# Changing a minibinder against ArdA

The starting design is a 91-residue, three-helix minibinder that rests its first two helices against the antirestriction protein ArdA from Weeksellaceae. All structures and outcomes here are computed predictions, with no experimental measurements behind them.

Target sequence: MTKLRNCLDTVSIYVSTYKKYNQGSLFGKWFELSDYADYDEFLEAIKELHKDEEDPAFLFSDYECPKFIETLGLISESYLSKEIWICK

Starting design: SERAEARAFFAYQFQRLRAAREYAEETLRELKATDDPDDREDAYYFLDFLSRLVEAIVESIVEVGRRFSRRAIREARRRLRRFRRLVRQAQ

A model of the two together, with the target as the first chain:
Amino acid sequence: MTKLRNCLDTVSIYVSTYKKYNQGSLFGKWFELSDYADYDEFLEAIKELHKDEEDPAFLFSDYECPKFIETLGLISESYLSKEIWICK
Amino acid sequence: SERAEARAFFAYQFQRLRAAREYAEETLRELKATDDPDDREDAYYFLDFLSRLVEAIVESIVEVGRRFSRRAIREARRRLRRFRRLVRQAQ
């Protein structure tokens, strides 16, 4: 049975930008989604990480999550759904 | 092009709706097969999550569909109605 309660404890994302990736930079950081109350709080944190860019296009170059998260399209290399925080 | 991007967007969102329905169907089968109250609570919680996700996906299709495809809007709304009917079986 798919278990949803506290599933955010099992979700982590490595956050870079397309600009940095295309320039050959490995700059980025692993974020644990359970550290953030919602999408907006997470978005603020990754914008701060990449504050050297005015309008970053984030690249989620690696992530670890339960299979259903990826199958339902809640995470991809260019997208993170606000709905994932319902899993908390 | 914008039209090609819109077609790809719709195809992807309808794929997500299909996946959500499949998870809901599986969850309903599991719900009918178990008497364990913790497993049943987890199933109800997951169905509620899937319902909220389907509504959000349909809203996205409607928003883009207003500009690019009234047919996509009608199909998304049909799938939402059918999804709601399916989940009601859990009640």

The binder's Y23, F46, F49, L50 and L53 cover a hydrophobic patch that includes target L4, F68, L72 and I86. Its E41 and D42 pair with target R5, and its R16 hydrogen-bonds to the backbone of target L72. Each trial changes the parent sequence, meaning the best binder so far. Residues are the binder's unless marked as the target's.

## E to A at position 41, F to L at 46, L to I at 50

E41 pairs with target R5, F46 covers target T2, L4 and F68, and L50 meets target L72. Would these changes make the binder better?

Probably not; it looks far worse, and no reliable pose emerges. Losing a charge and an aromatic ring may matter, but the effects cannot be separated.

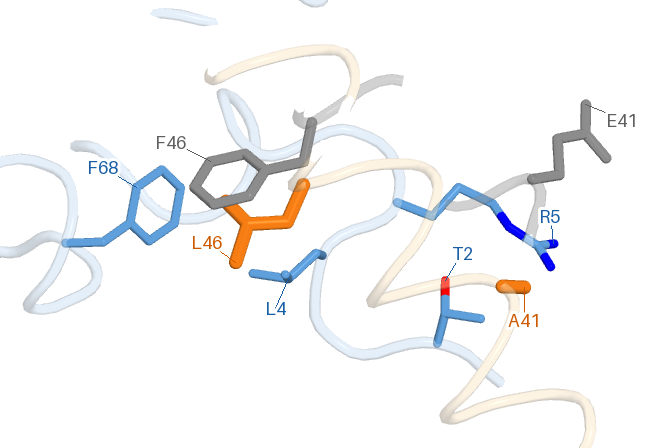
The changes F to L at 46 and E to A at 41 near target T2, L4, R5 and F68, with old side chains gray, new ones orange and target residues blue. Throughout, dashed lines are the polar contacts of just the one model drawn; some don't hold up in repeat predictions, and the text doesn't count them.

## A to L at position 19, D to N at 42, L to A at 50

A19 grazes target T71 and L72, D42 contacts target K3 and R5, and L50 meets target L72. Is this combination harmful or helpful?

Very harmful, the prediction suggests. The binder cannot be placed with confidence, perhaps because it gives up both a salt bridge and hydrophobic bulk.

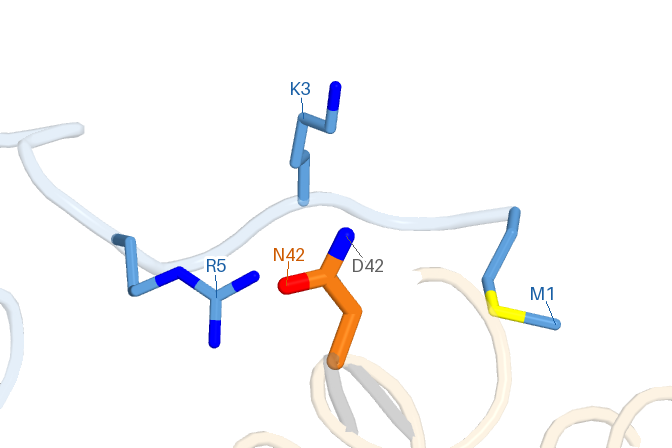
The change D to N at 42, overlaid on the parent's pose, near target M1, K3 and R5.

## Y to F at position 12

Y12 only brushes target G73. Does binding go up, go down or stay flat without its hydroxyl?

Up, by prediction, and this becomes the parent sequence. F12 settles against target Y79, although F46 loses contact with target L4, and F49 with target L74. The less polar ring probably sits more comfortably against its aromatic neighbor.

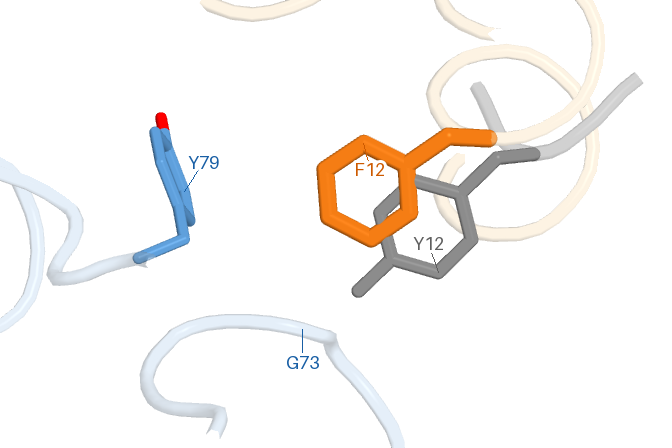
The change Y to F at 12 near target G73 and Y79.

## Q to R at position 91

Q91, the last residue, has no lasting target contact. Does this variant bind better or worse than the parent sequence?

Neither; predicted binding is about the same, so the change is dropped. F46 regains target L4, but R91 finds no steady partner, which likely explains the indifference.

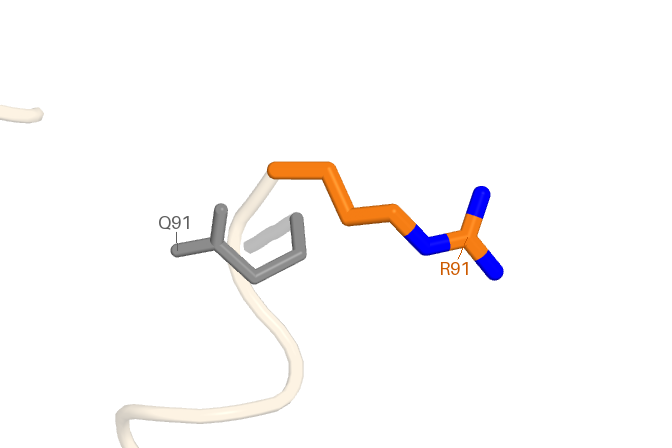
The change Q to R at 91, with no target residue nearby.

## A to P at position 19, S to D at 60, R to E at 84

A19 now rests on target T71, while S60 and R84 make no consistent contact. Would these changes let the binder hold on more firmly?

Yes, more firmly in the model, and all three enter the parent sequence. P19 grazes target T71 and L72, D60 grazes target Y79, and E84 remains unengaged. Q13 gains a hydrogen bond to target Y79. Proline can bend a helix and might reposition this one, but no single change can claim the gain.

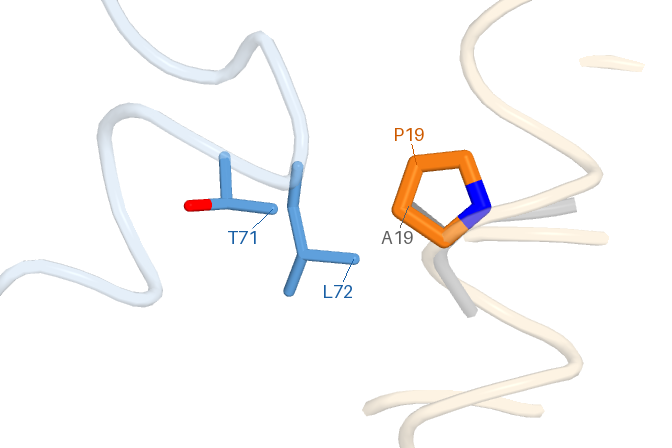
The change A to P at 19 near target T71 and L72.

## E to Q at position 41

E41 forms a salt bridge with target R5. Does the neutral variant bind more tightly?

No, computed binding is essentially unchanged, and E41 stays. Q41 hydrogen-bonds to target R5, while Y45 loses its packing there. A polar partner seems sufficient at 41, at least with D42 present.

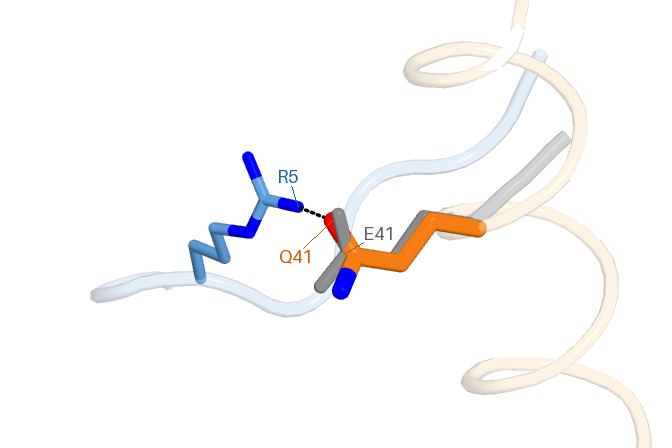
The change E to Q at 41 near target R5.

## A to D at position 56

A56 lies against target E83. Would aspartate make the binder better?

Probably not; it looks far worse. D56 presses a negative charge against target E83, and the likely repulsion seems to spread: Q13, R16 and Y45 lose contacts with target Y79, S81 and R5, respectively.

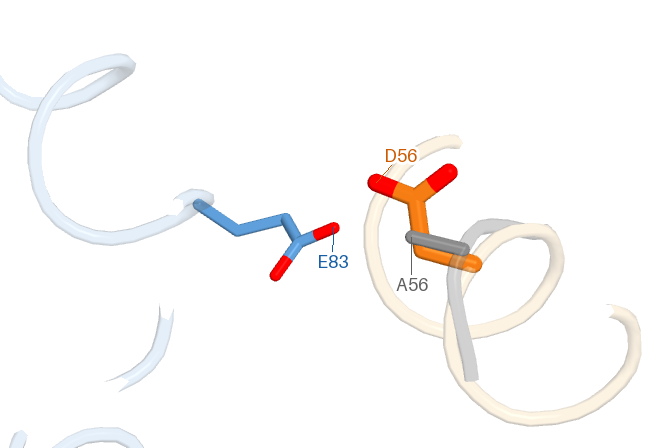
The change A to D at 56 near target E83.

## A to N at position 20, E to M at 41, F to V at 49

A20 skims target L72, E41 pairs with target R5, and F49 spans target L4, L72, I86 and C87. Are these changes harmful or helpful?

Very harmful, according to the model. N20 remains marginal, M41 disengages, and V49 keeps only target I86. Q13 and R16 lose contacts too. Valine is plausibly too short to fill the ring's space, though this trial does not isolate it.

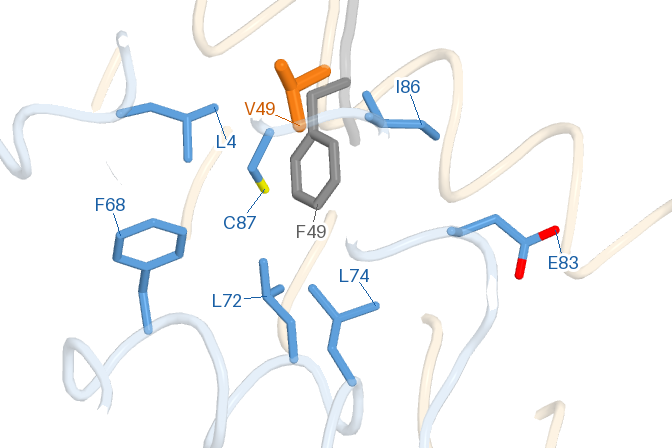
The change F to V at 49 near target L4, L72, I86 and C87.

## R to Y at position 16, P to G at 19, A to E at 43

R16 hydrogen-bonds to target L72 and S81 and touches target G73. P19 grazes target T71 and L72, and A43 meets target M1. Is binding up, down or flat after these changes?

Sharply down, by prediction. Y16 leans on target L72 and G73 without either hydrogen bond, and G19 skims target L72. F12 and Q13 lose target Y79, and F46 loses target T2. These losses, perhaps aided by glycine's flexibility, seem to outweigh a new salt bridge from E43 to target K3.

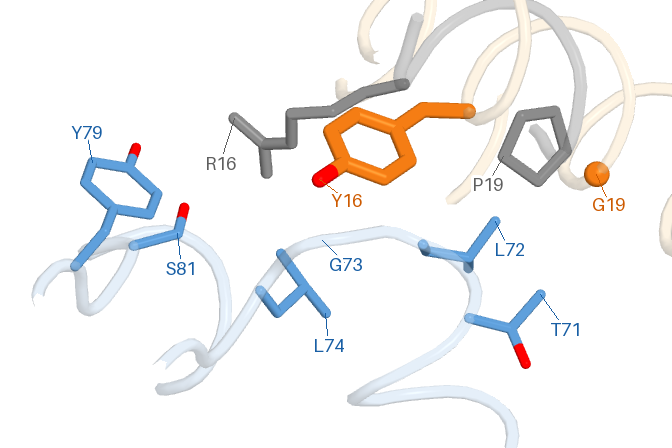
The changes R to Y at 16 and P to G at 19 near target T71, L72, G73 and S81.

## Y to W at position 23, F to V at 49, L to F at 53

Y23 covers target F68, T71 and L72, F49 spans the hydrophobic patch, and L53 meets target L72 and E83. Does this variant bind better or worse?

Worse; predicted binding drops steeply. W23 keeps target F68 and hydrogen-bonds to target T71, F53 adds target L74, and V49 merely brushes target C87. Q13 and R16 also lose contacts. Larger neighbors apparently cannot make up for a small residue at 49, and may themselves disturb the fit.

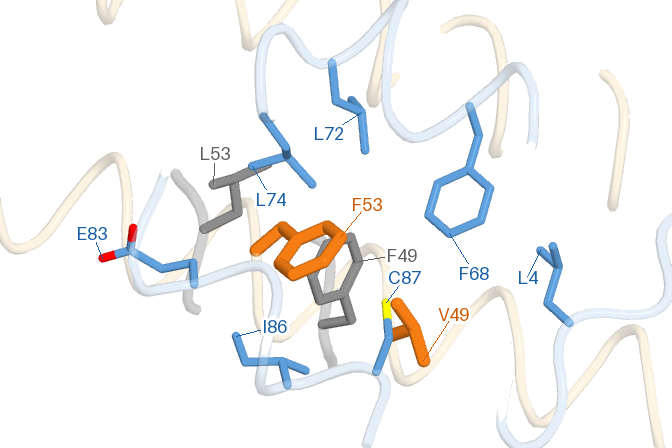
The changes L to F at 53 and F to V at 49 near target L72, L74, E83 and C87.

## E to D at position 41, D to E at 42, Y to F at 45

Both acids pair with target R5, and Y45 lies on target L4 and R5. Would these changes give a firmer hold?

No, the modelled hold is about as firm as before, and the parent sequence stays. Both salt bridges and the ring's packing survive, probably because the chemistry is conserved. E42 adds packing on target K3 and R5 and hydrogen bonds to the backbone of target L4 and R5, without a net gain.

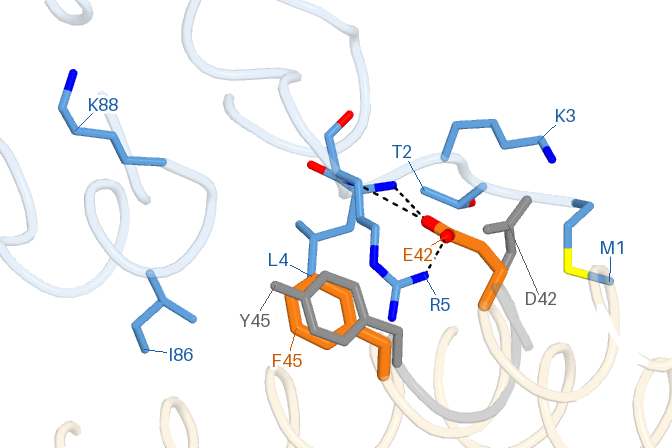
The changes D to E at 42 and Y to F at 45 near target K3, L4 and R5.

## F to V at position 12

F12 rests against target Y79. Does the valine variant bind more tightly?

No; binding is predicted to weaken. V12 has no lasting contact, Q13 loses target Y79, and R16 loses target G73 and S81. Hydrophobicity alone seems insufficient without the ring's reach.

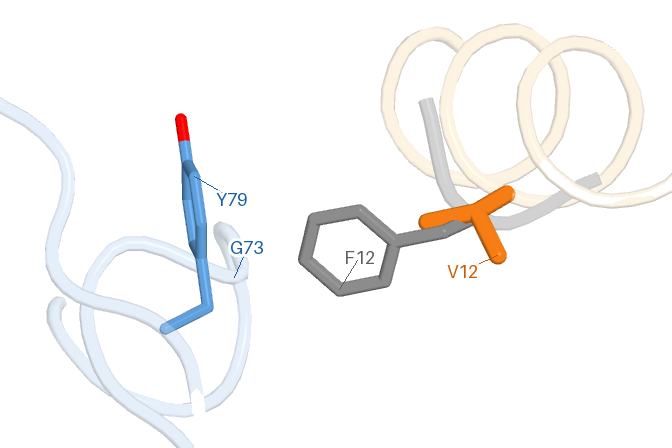
The change F to V at 12 near target G73 and Y79.

## Q to E at position 13, P to H at 19, D to E at 42

Q13 hydrogen-bonds to target Y79, P19 grazes target T71 and L72, and D42 pairs with target R5. Would these changes improve the binder?

Probably not; it looks worse. H19 and E42 hydrogen-bond to the backbone of target T71 and L4, respectively, and F49 gains target F68. However, E13 and F12 lose target Y79, and R16 loses target S81. Since E42 is tolerated in an earlier combination, the first-helix changes are likelier causes.

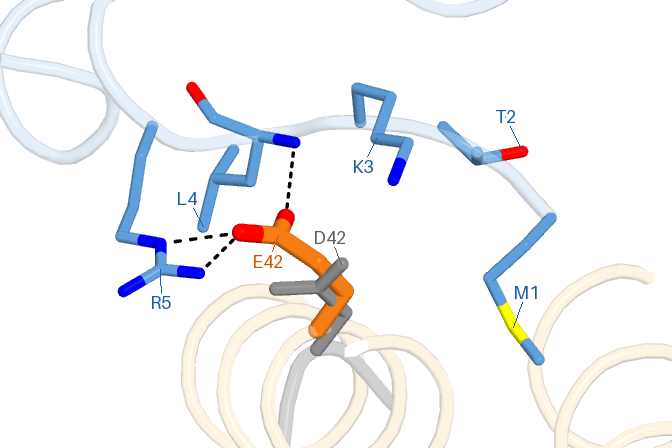
The change D to E at 42 near target K3, L4 and R5.

## D to W at position 42, Y to L at 45, F to I at 49

D42 pairs with target R5, Y45 covers target L4 and R5, and F49 spans the hydrophobic patch. Is replacing them harmful or helpful?

Severely harmful, it appears, with no dependable pose predicted. Removing a salt bridge and two packed rings while adding bulk at 42 probably spoils the second helix's fit.

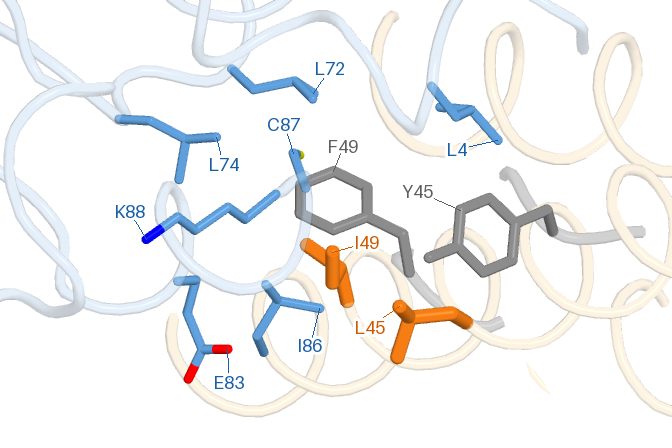
The changes F to I at 49 and Y to L at 45 near target L4, L72, I86 and C87.

## T to I at position 34, D to E at 39, L to I at 50

T34, in a loop, and D39 lightly touch target M1, while L50 meets target L72. Does binding rise, fall or stay flat?

It falls in the model. I34 now packs against target M1, and E39 and I50 keep the old contacts, so the contacts do not explain the decline. Isoleucine's branching near the backbone might suit the helix less well at 50.

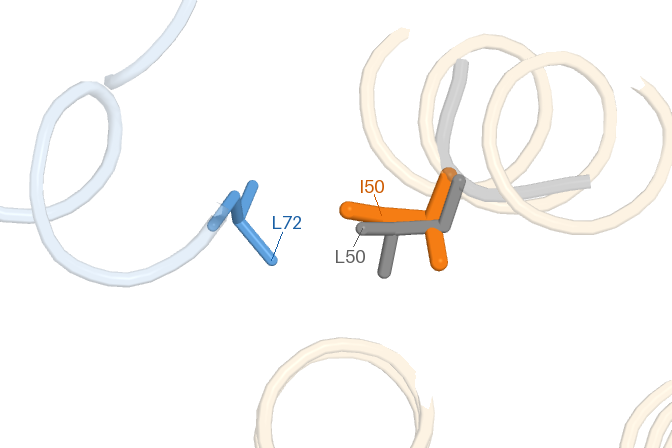
The change L to I at 50 near target L72.

## Y to I at position 23, E to P at 41, L to P at 53

Y23 covers target F68, T71 and L72, E41 pairs with target R5, and L53 meets target L72 and E83. Does this variant bind more tightly?

No; binding is expected to be far weaker, and the pose is uncertain. Two prolines may disrupt the second helix, compounding the loss of the ring at 23.

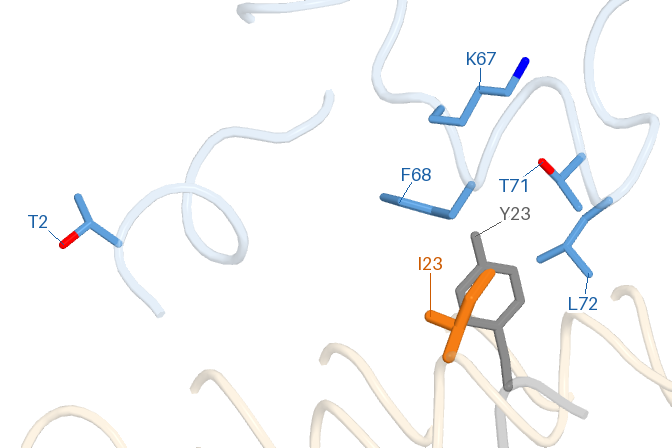
The change Y to I at 23 near target F68, T71 and L72.

## The resulting design

The best design carries Y to F at position 12, A to P at 19, S to D at 60 and R to E at 84. It is predicted to bind far better than the start, with a confidently modelled interface.

Final sequence: SERAEARAFFAFQFQRLRPAREYAEETLRELKATDDPDDREDAYYFLDFLSRLVEAIVEDIVEVGRRFSRRAIREARRRLRRFERLVRQAQ

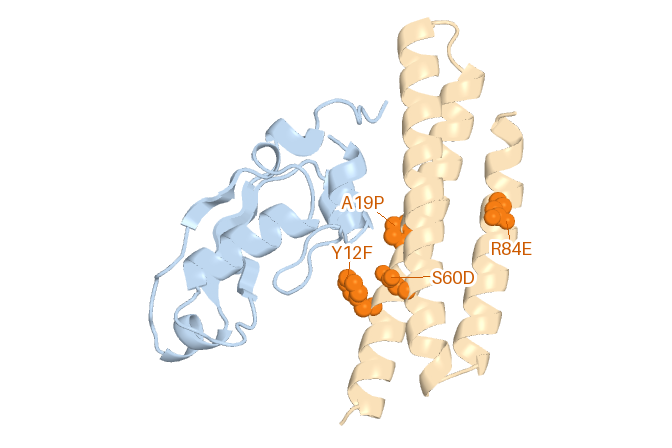
The whole final complex, with the target pale blue, the binder pale orange and side chains that differ from the start as orange spheres.

## What ArdA wants from a binder

The predictions favor broad hydrophobic coverage around target L4, F68, L72 and I86, with aromatic rings at binder positions 23, 45, 46 and 49 and leucines at 50 and 53, although the evidence for these comes from combined changes. On the first helix, they favor F12 and Q13 against target Y79, and R16 hydrogen-bonding to target L72 and S81. Opposite target R5, either acid appears to serve at 42, while 41 also accepts glutamine.

The predictions argue against an acid at 56, where alanine fits beside target E83, and against small branched residues at 12 or 49. Prolines in the second helix also look risky, as does trading the first helix's hydrogen bonds for new contacts elsewhere.